# Shaping a minibinder against a glutaredoxin

A tryptophan on a surface loop marks this binding site, offering a broad ring to lean against and an NH group that can donate a hydrogen bond. It belongs to the target, a glutaredoxin from Burkholderiaceae, and the binder is an 89-residue minibinder that meets it with two helices. Every structure and effect described here comes from computer prediction, not from measurement.

Target sequence: MTKTAPLTLYGRAWCHLCDDMRAALEPLLAEFGAQLVVIDVDSDPLLEARYNELVPVLVCDGVQLCHYHLDEARVRGALAARVAGAEPAR

Starting binder: SREALEEILEKVKKKKAKYIYWIEMNKAKIELAEERLEELRAQGGAGAAEEIREVREEIEELKERIEVARGQIEHFMEIIEELEELLAQ

Backbone model:
């Protein structure tokens, strides 16, 4: 069985919105059996330049789903699409 | 340790200063967008209506960036106050 790639949360230390988004994500991650990777944008100058004032940013399979606040509908849609696309090999 | 607290305090102060700079940058961007909005309203016409909507959306996004930065600055000020109290003991 092949695991799907984790969702990526681009965040920062001492960030209330980052903490809020992580908390809101937890039930969705559990519901879909999904994994989350948190990346501190201040650890990489390229990530800092890219995400800068937009943190927290949630990305799934290279597509930004939302920033600042969790968009539950978009996240559910993306996770559901991954499950639908992960049909067993014939 | 006292040295670890002082390092954290300095790091938080630098982060706060960055957010203050971001607020000023975004205020400047809003001023430019408001000037553009005024120009579009003076032109009128159907083509201007779509661009007016887009510029208004840009202004609202810039305002949200400022509000988020203000909230983060308040959080940093609370942390700085706590660290300074610990260092004063």
């Amino acid at each position: 069985m092949t695991k799907t790639a984790p969702l990526t949360l681009y965040g920062r230390a001492w960030c209330h919105l980052c903490d809020d988004m992580r908390a809101a994500l937890e039930p969705l991650l559990a519901e879909f059996g999904a994994q989350l990777v948190v990346i501190d944008v201040d650890s990489d100058p390229l990530l800092e330049a890219r995400y800068n004032e937009l943190v927290p940013v949630l990305v799934c399979d290279g597509v930004q789903l939302c920033h600042y606040h969790l968009d539950e509908a978009r996240v559910r849609g993306a996770l559901a699409a991954r499950v639908a696309g992960a049909e067993p090999a014939r | 340790s006292r040295e670890a607290l002082e390092e954290i305090l300095e790091k938080v102060k630098k982060k706060k200063a960055k957010y203050i700079y971001w607020i000023e940058m975004n205020k400047a961007k809003i001023e430019l967008a408001e000037e553009r909005l005024e120009e579009l309203r003076a032109q009128g016409g159907a083509g201007a209506a779509e661009e007016i909507r887009e510029v208004r959306e840009e202004i609202e996004e810039l305002k949200e960036r400022i509000e988020v930065a203000r909230g983060q600055i308040e959080h940093f000020m609370e942390i700085i106050e706590e660290l300074e109290e610990l260092l004063a003991q």

At the outset, the binder's K11, V12, K15 and I79 surround that tryptophan, the target's W14. The first helix also reaches the target's D42, E48, N52 and E53, while the second meets its H16, L17, E53 and Y68. Each mutant carries one or more binder replacements and is compared with the working design, the best so far.

## 1. V12W and E61L

Do V12W and E61L compromise recognition of the target? Yes, recognition is predicted to suffer. The binder's V12 rests against target W14, while E61 only grazes target H67. The mutant cannot be placed reliably, so its contacts are unknown. A second tryptophan may crowd the target's own, but the two replacements cannot be judged separately.

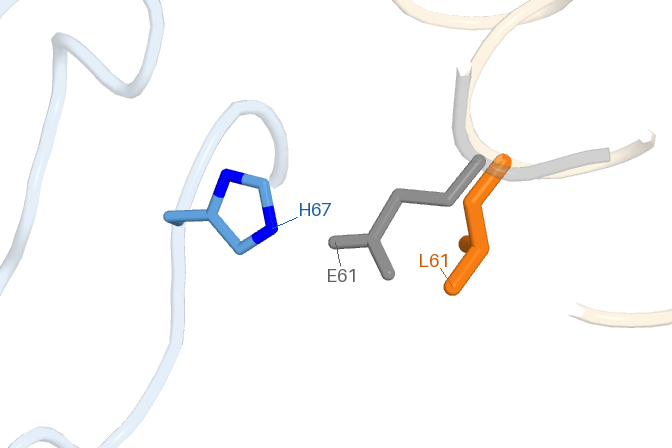
E61L near target H67, overlaid on the earlier design's pose, with the old side chain gray, the new one orange and target residues blue. Here and below, any dashes link polar atoms that lie close in one sampled model; the description keeps to bonds found in a majority of the models.

## 2. N26Y

Is N26Y affinity-enhancing, affinity-reducing or neutral? Affinity-reducing, by prediction. The binder's N26 hydrogen-bonds to target E53, and with tyrosine there no dependable complex emerges. Since this replacement comes alone, the position matters: a compact amide probably reaches the carboxylate in a way that a bulky ring cannot. The starting binder remains the working design.

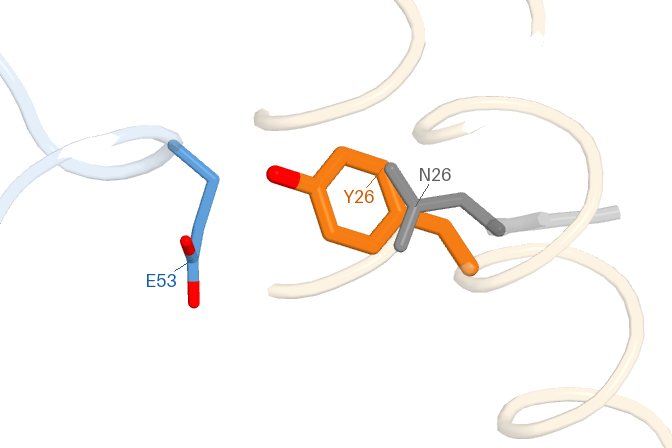
N26Y beside target E53.

## 3. K18M and F76W

Do K18M and F76W render the binder less effective? Yes, it is expected to bind less well. The binder's K18 forms a salt bridge with target E48, though it also sits near the positive target R12, and F76 just brushes target W14. The mutant's position is uncertain. Methionine removes both the attraction and the repulsion, and the lost bridge or the larger ring at 76 could account for the decline.

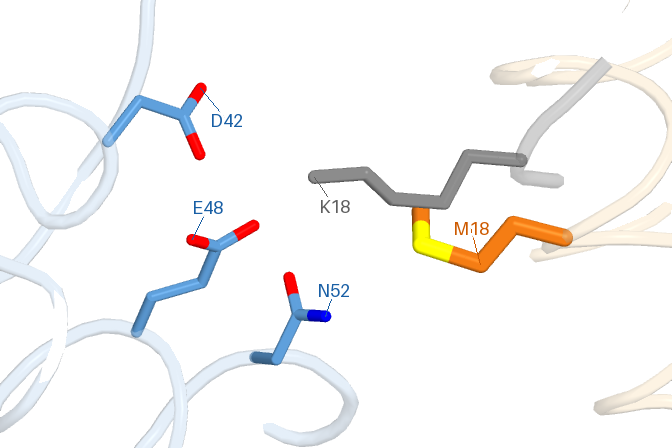
K18M with target D42, E48 and N52.

## 4. K18Y and E64I

If the K18Y and E64I mutant were made, would it lose grip on the target? Yes, its modelled grip loosens. Tyrosine cannot supply K18's salt bridge to target E48, and isoleucine puts a branched, nonpolar group where the binder's E64 lies against target Y68. No trustworthy arrangement shows which matters more.

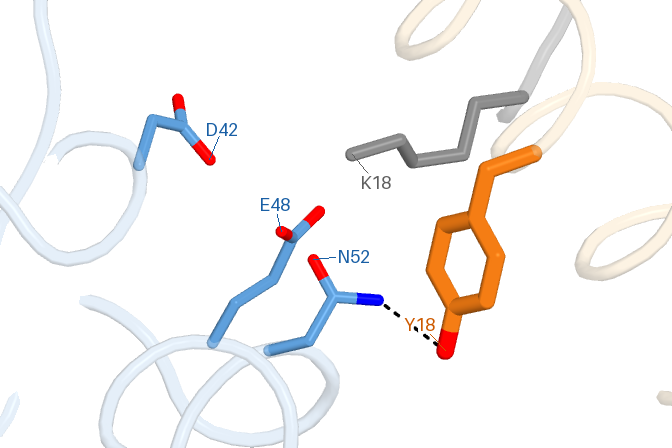
K18Y with target D42, E48 and N52.

## 5. K18G, E61N and R65Y

Should we expect K18G, E61N and R65Y to leave binding intact, or change it? The prediction is a change for the worse, with no settled binding position. The binder's R65 touches target Y68 and pairs with target E53, while E61 has little contact to lose. Removing both K18 and R65 takes two positive charges away from an acidic surface, a plausible cost, and glycine may also weaken the helix.

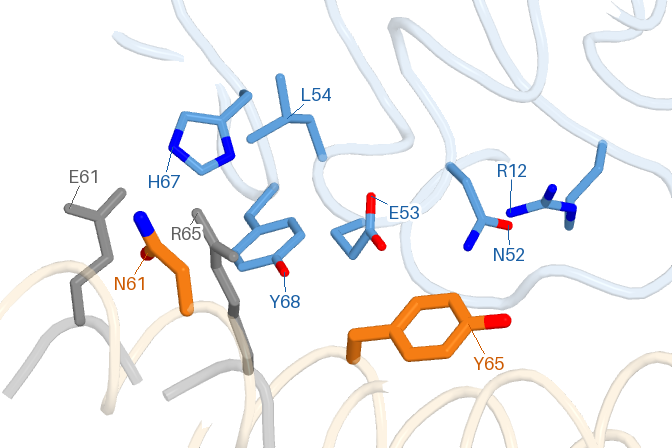
R65Y and E61N among target residues including E53, H67 and Y68.

## 6. E64D, H75R and F76Q

Is recognition compromised by E64D, H75R and F76Q? Yes, predicted recognition declines. Aspartate shortens the side chain that meets target Y68, arginine displaces a histidine that nestles against and hydrogen-bonds to target H16, and glutamine puts a polar group near target W14. Any of these could hurt, and the mutant's placement is too doubtful to say which.

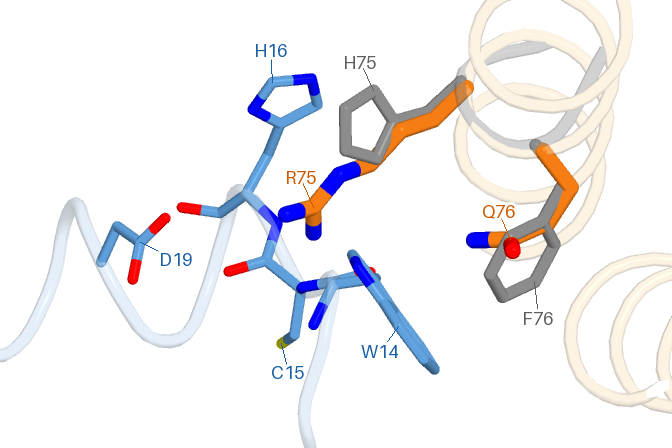
H75R and F76Q, overlaid on the earlier design's pose, with target W14, C15, H16 and D19.

## 7. E61P and R65Q

How should E61P with R65Q be classed: enhancing, reducing or neutral? As reducing predicted affinity. Glutamine lacks the charge for R65's salt bridge to target E53. Binder position 61 hardly meets the target, but proline tends to disrupt a helix. The complex is left unresolved, so both explanations remain open.

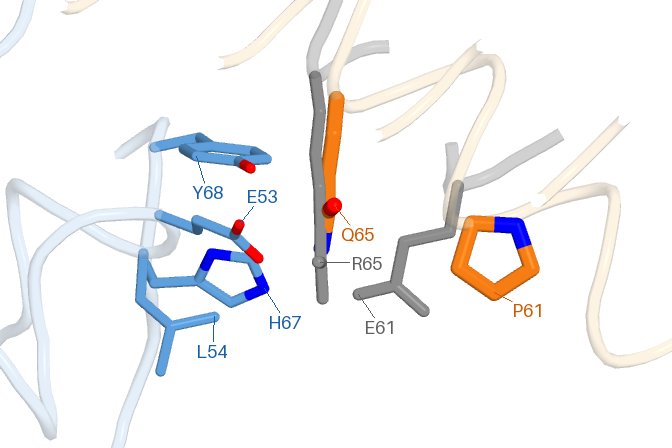
R65Q and E61P with target E53, L54, H67 and Y68.

## 8. K15N, W22K and R65M

Is the binder less effective with K15N, W22K and R65M? Yes, modelled binding is weaker, and no convincing fit appears. In the working design, K15 lies along target W14 and pairs with target D42, W22 covers target N52 and E53, and R65 bridges to E53. The mutant alters all of these at once, so no single replacement takes the blame.

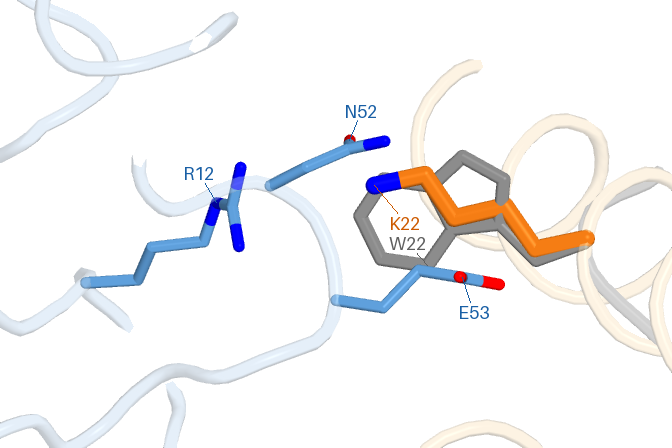
W22K, overlaid on the earlier design's pose, with target R12, N52 and E53.

## 9. E7R, K15M and W22M

Would a binder with E7R, K15M and W22M lose its grip? No, its predicted grip tightens greatly. Binder position 7 has no lasting target contact before or after. M15 gives up lysine's salt bridge and its contact with target W14, only skimming target R12 and D42, while M22 covers target N52 and E53 as tryptophan did.

Elsewhere, the binder's Y19 gains a hydrogen bond to target R12 and F76 settles against target W14, although R65 leaves target Y68. Flexible methionines may let the helices seat better, but the credit belongs to the set. All three replacements enter the working design.

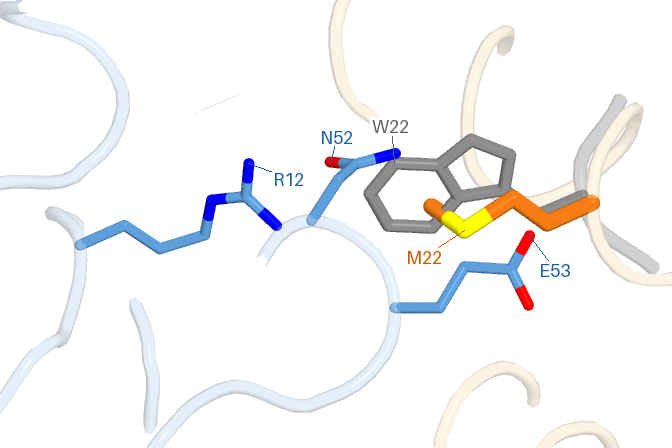
W22M with target R12, N52 and E53.

## 10. I8E and E38R

Will I8E and E38R leave binding as it is, or change it? They are expected to change it for the better. The binder's I8 scarcely reaches target W14, whereas E8 lies against it and forms a hydrogen bond, plausibly with the ring NH. The binder's Y19 also draws against target R12. Position 38 stays clear of the target, making I8E the likelier contributor, though it is not tested alone. Both are kept.

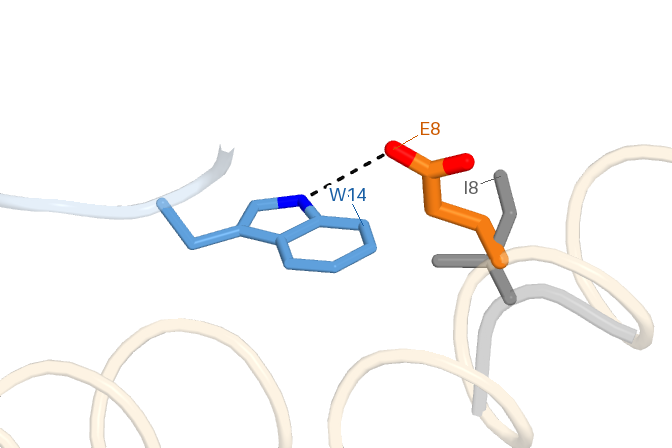
I8E beside target W14.

## 11. K11R, M22I and R65Y

Do K11R, M22I and R65Y impair recognition? Yes, severely, according to the prediction, which finds no reliable complex. The binder's K11 flanks target W14, and M22 and R65 both meet target E53. Arginine preserves the charge at 11, but isoleucine is shorter and stiffer than methionine, and tyrosine cannot form the salt bridge. Disturbing E53's partners together may be what costs so much.

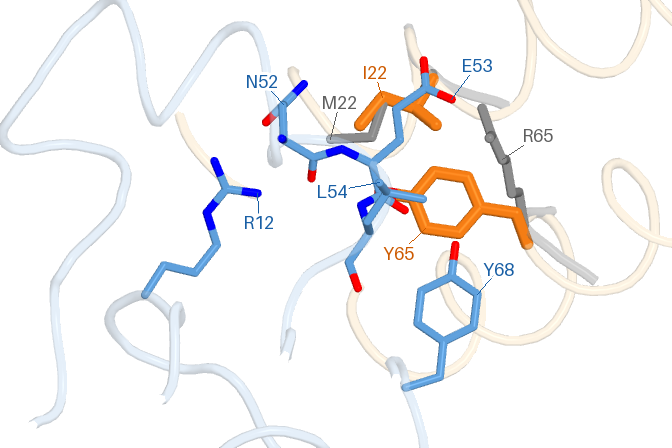
R65Y and M22I, overlaid on the earlier design's pose, with target residues including N52, E53 and Y68.

## 12. F76L

Does F76L count as affinity-enhancing, affinity-reducing or neutral? Affinity-enhancing, as computed. Leucine sits against target W14 just as phenylalanine does, and the binder's M15 now joins it at that ring, while Y19 eases away from its close fit with target R12. This lone replacement suggests that a smaller nonpolar side chain lets its neighbors close around the tryptophan. F76L joins the working design.

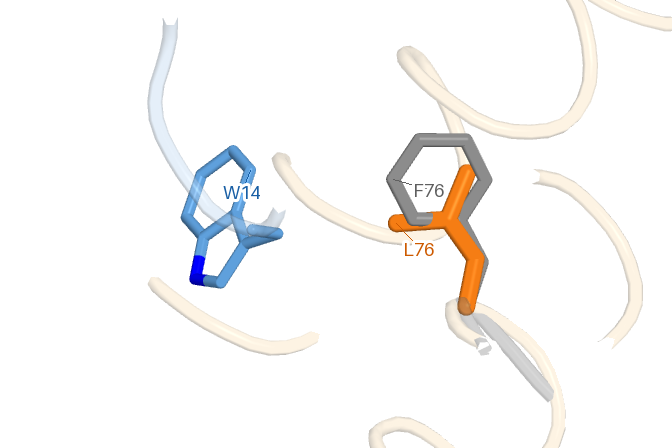
F76L beside target W14.

## 13. E64L and E85R

Do E64L and E85R make the binder less effective? Yes, far less effective in the model. The binder's E64 rests on target Y68, and E85 has no regular target partner. Leucine might seem a natural match for an aromatic ring, yet the mutant finds no well-defined position. The known contacts do not explain so large a loss.

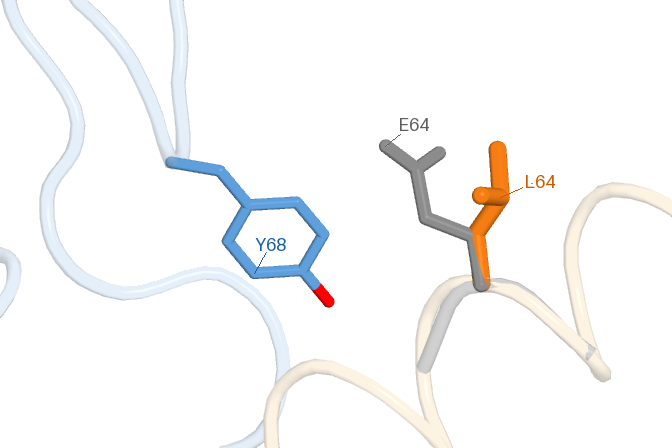
E64L, overlaid on the earlier design's pose, beside target Y68.

## 14. R65K, V68S and I79V

Would R65K, V68S and I79V loosen the binder's hold? Yes, a looser hold is predicted. K65 preserves the salt bridge to target E53. However, the binder's V68 touches both target L17 and target Y68, and serine keeps only the tyrosine. V79 also falls almost out of reach of target W14. Reduced nonpolar coverage is the likely cost.

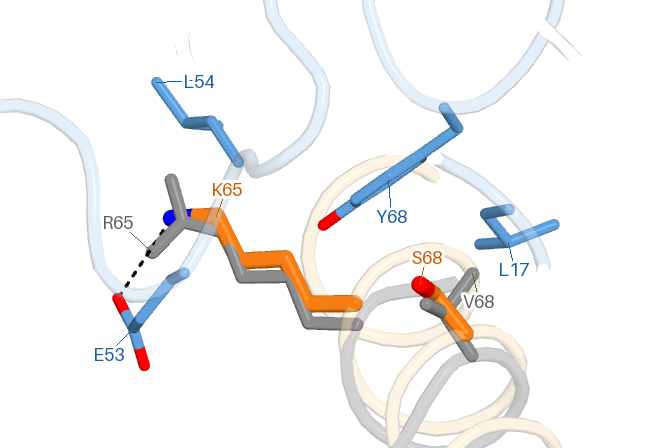
R65K and V68S with target L17, E53, L54 and Y68.

## 15. E8A, M22L and R56E

Should we expect binding to come through E8A, M22L and R56E unchanged? No, the computed change is for the worse. Alanine forfeits E8's hydrogen bond to target W14, and the binder's M15 slips off that ring too. L22 still meets target E53 but misses target N52, while position 56 stays out of contact. The losses suggest that reach matters at 8 and 22, though neither is isolated.

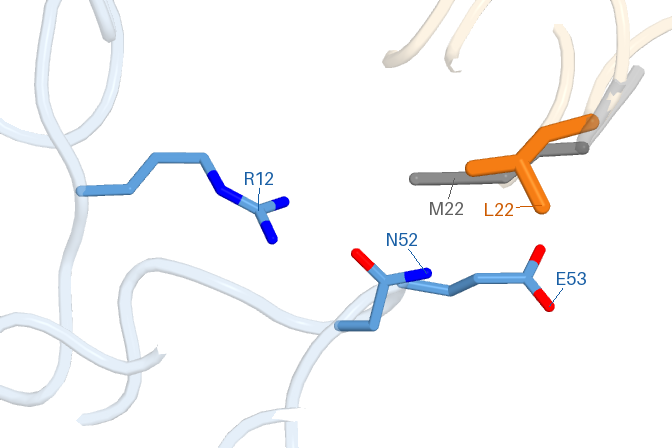
M22L with target R12, N52 and E53.

## 16. R65K and I79Y

Do R65K and I79Y compromise recognition? No, predicted recognition is about the same. Lysine maintains arginine's contact and salt bridge with target E53, and tyrosine leans on target W14 as isoleucine does. Both appear tolerated, which points toward V68S or I79V as the trouble in mutant 14. With no clear gain, the working design keeps R65 and I79.

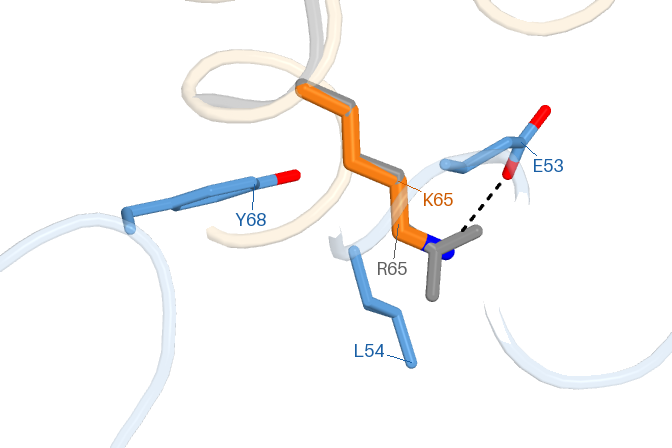
R65K with target E53, L54 and Y68.

## 17. N26F and V68S

Are N26F and V68S together enhancing, reducing or neutral? They reduce predicted affinity. Phenylalanine touches target E53 but cannot make N26's hydrogen bond, and serine again loses target L17. The binder's R65 also shifts its close contact from E53 to target Y68. Either replacement could be responsible, since each echoes an earlier setback.

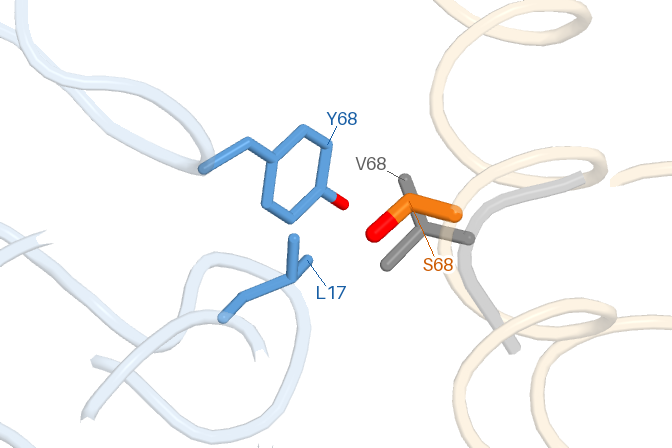
V68S with target L17 and Y68.

## 18. N26H and H75Q

Do N26H and H75Q leave the binder less effective? Yes, it is predicted to be much less effective. H26 retains the hydrogen bond to target E53, and Q75 stays against target H16 while adding a hydrogen bond to its backbone. The binder's R65 gains target Y68, but E8 loses its bond to target W14. These modest shifts do not readily explain the size of the drop.

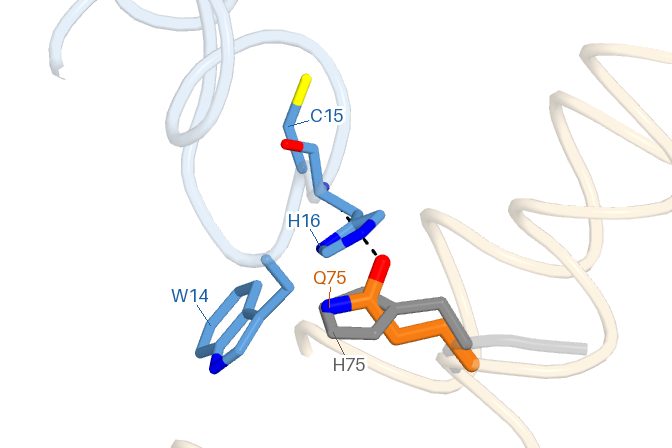
H75Q with target W14, C15 and H16.

## What the target asks of a binder

The best design is mutant 12, which carries E7R, I8E, K15M, W22M, E38R and F76L. It is predicted to bind far better than the starting binder, with a confidently modelled interface.

Final binder: SREALERELEKVKKMKAKYIYMIEMNKAKIELAEERLRELRAQGGAGAAEEIREVREEIEELKERIEVARGQIEHLMEIIEELEELLAQ

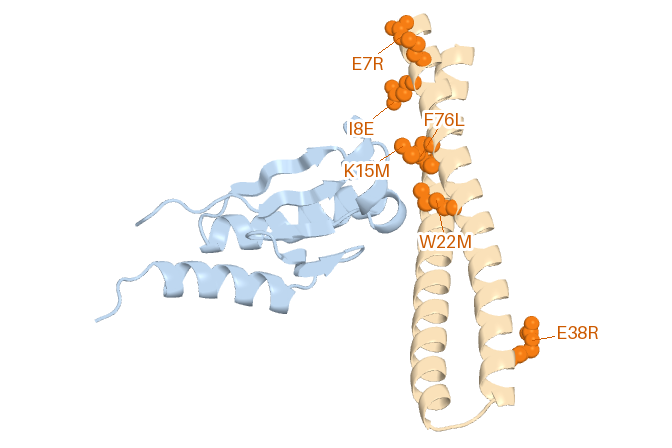
The whole final complex, with the target pale blue, the binder pale orange and side chains that differ from the start as orange spheres.

The predictions favor enclosing target W14. The binder's K11, V12, M15, L76 and I79 surround its side chain, E8 hydrogen-bonds to it, and Q72 bonds to its backbone. Leucine outperforms phenylalanine at 76, the one gain traced to a single replacement, and position 79 appears to accept a larger ring.

Along the target's acidic surface, the favored binder has K18 paired with D42 and E48, and arginine or lysine at 65 paired with E53. It also offers a small amide at 26 for E53, a flexible methionine at 22 across N52 and E53, and Y19 for target R12. On the second helix, it keeps binder V68 against target L17 and Y68, E64 against target Y68, and H75 against target H16.

The predictions discourage rings at 26, loss of positive charge at 18 or 65, serine at 68, and replacement of E64 or H75. Apart from N26Y, these warnings come from combined replacements, so they are leads rather than firm rules.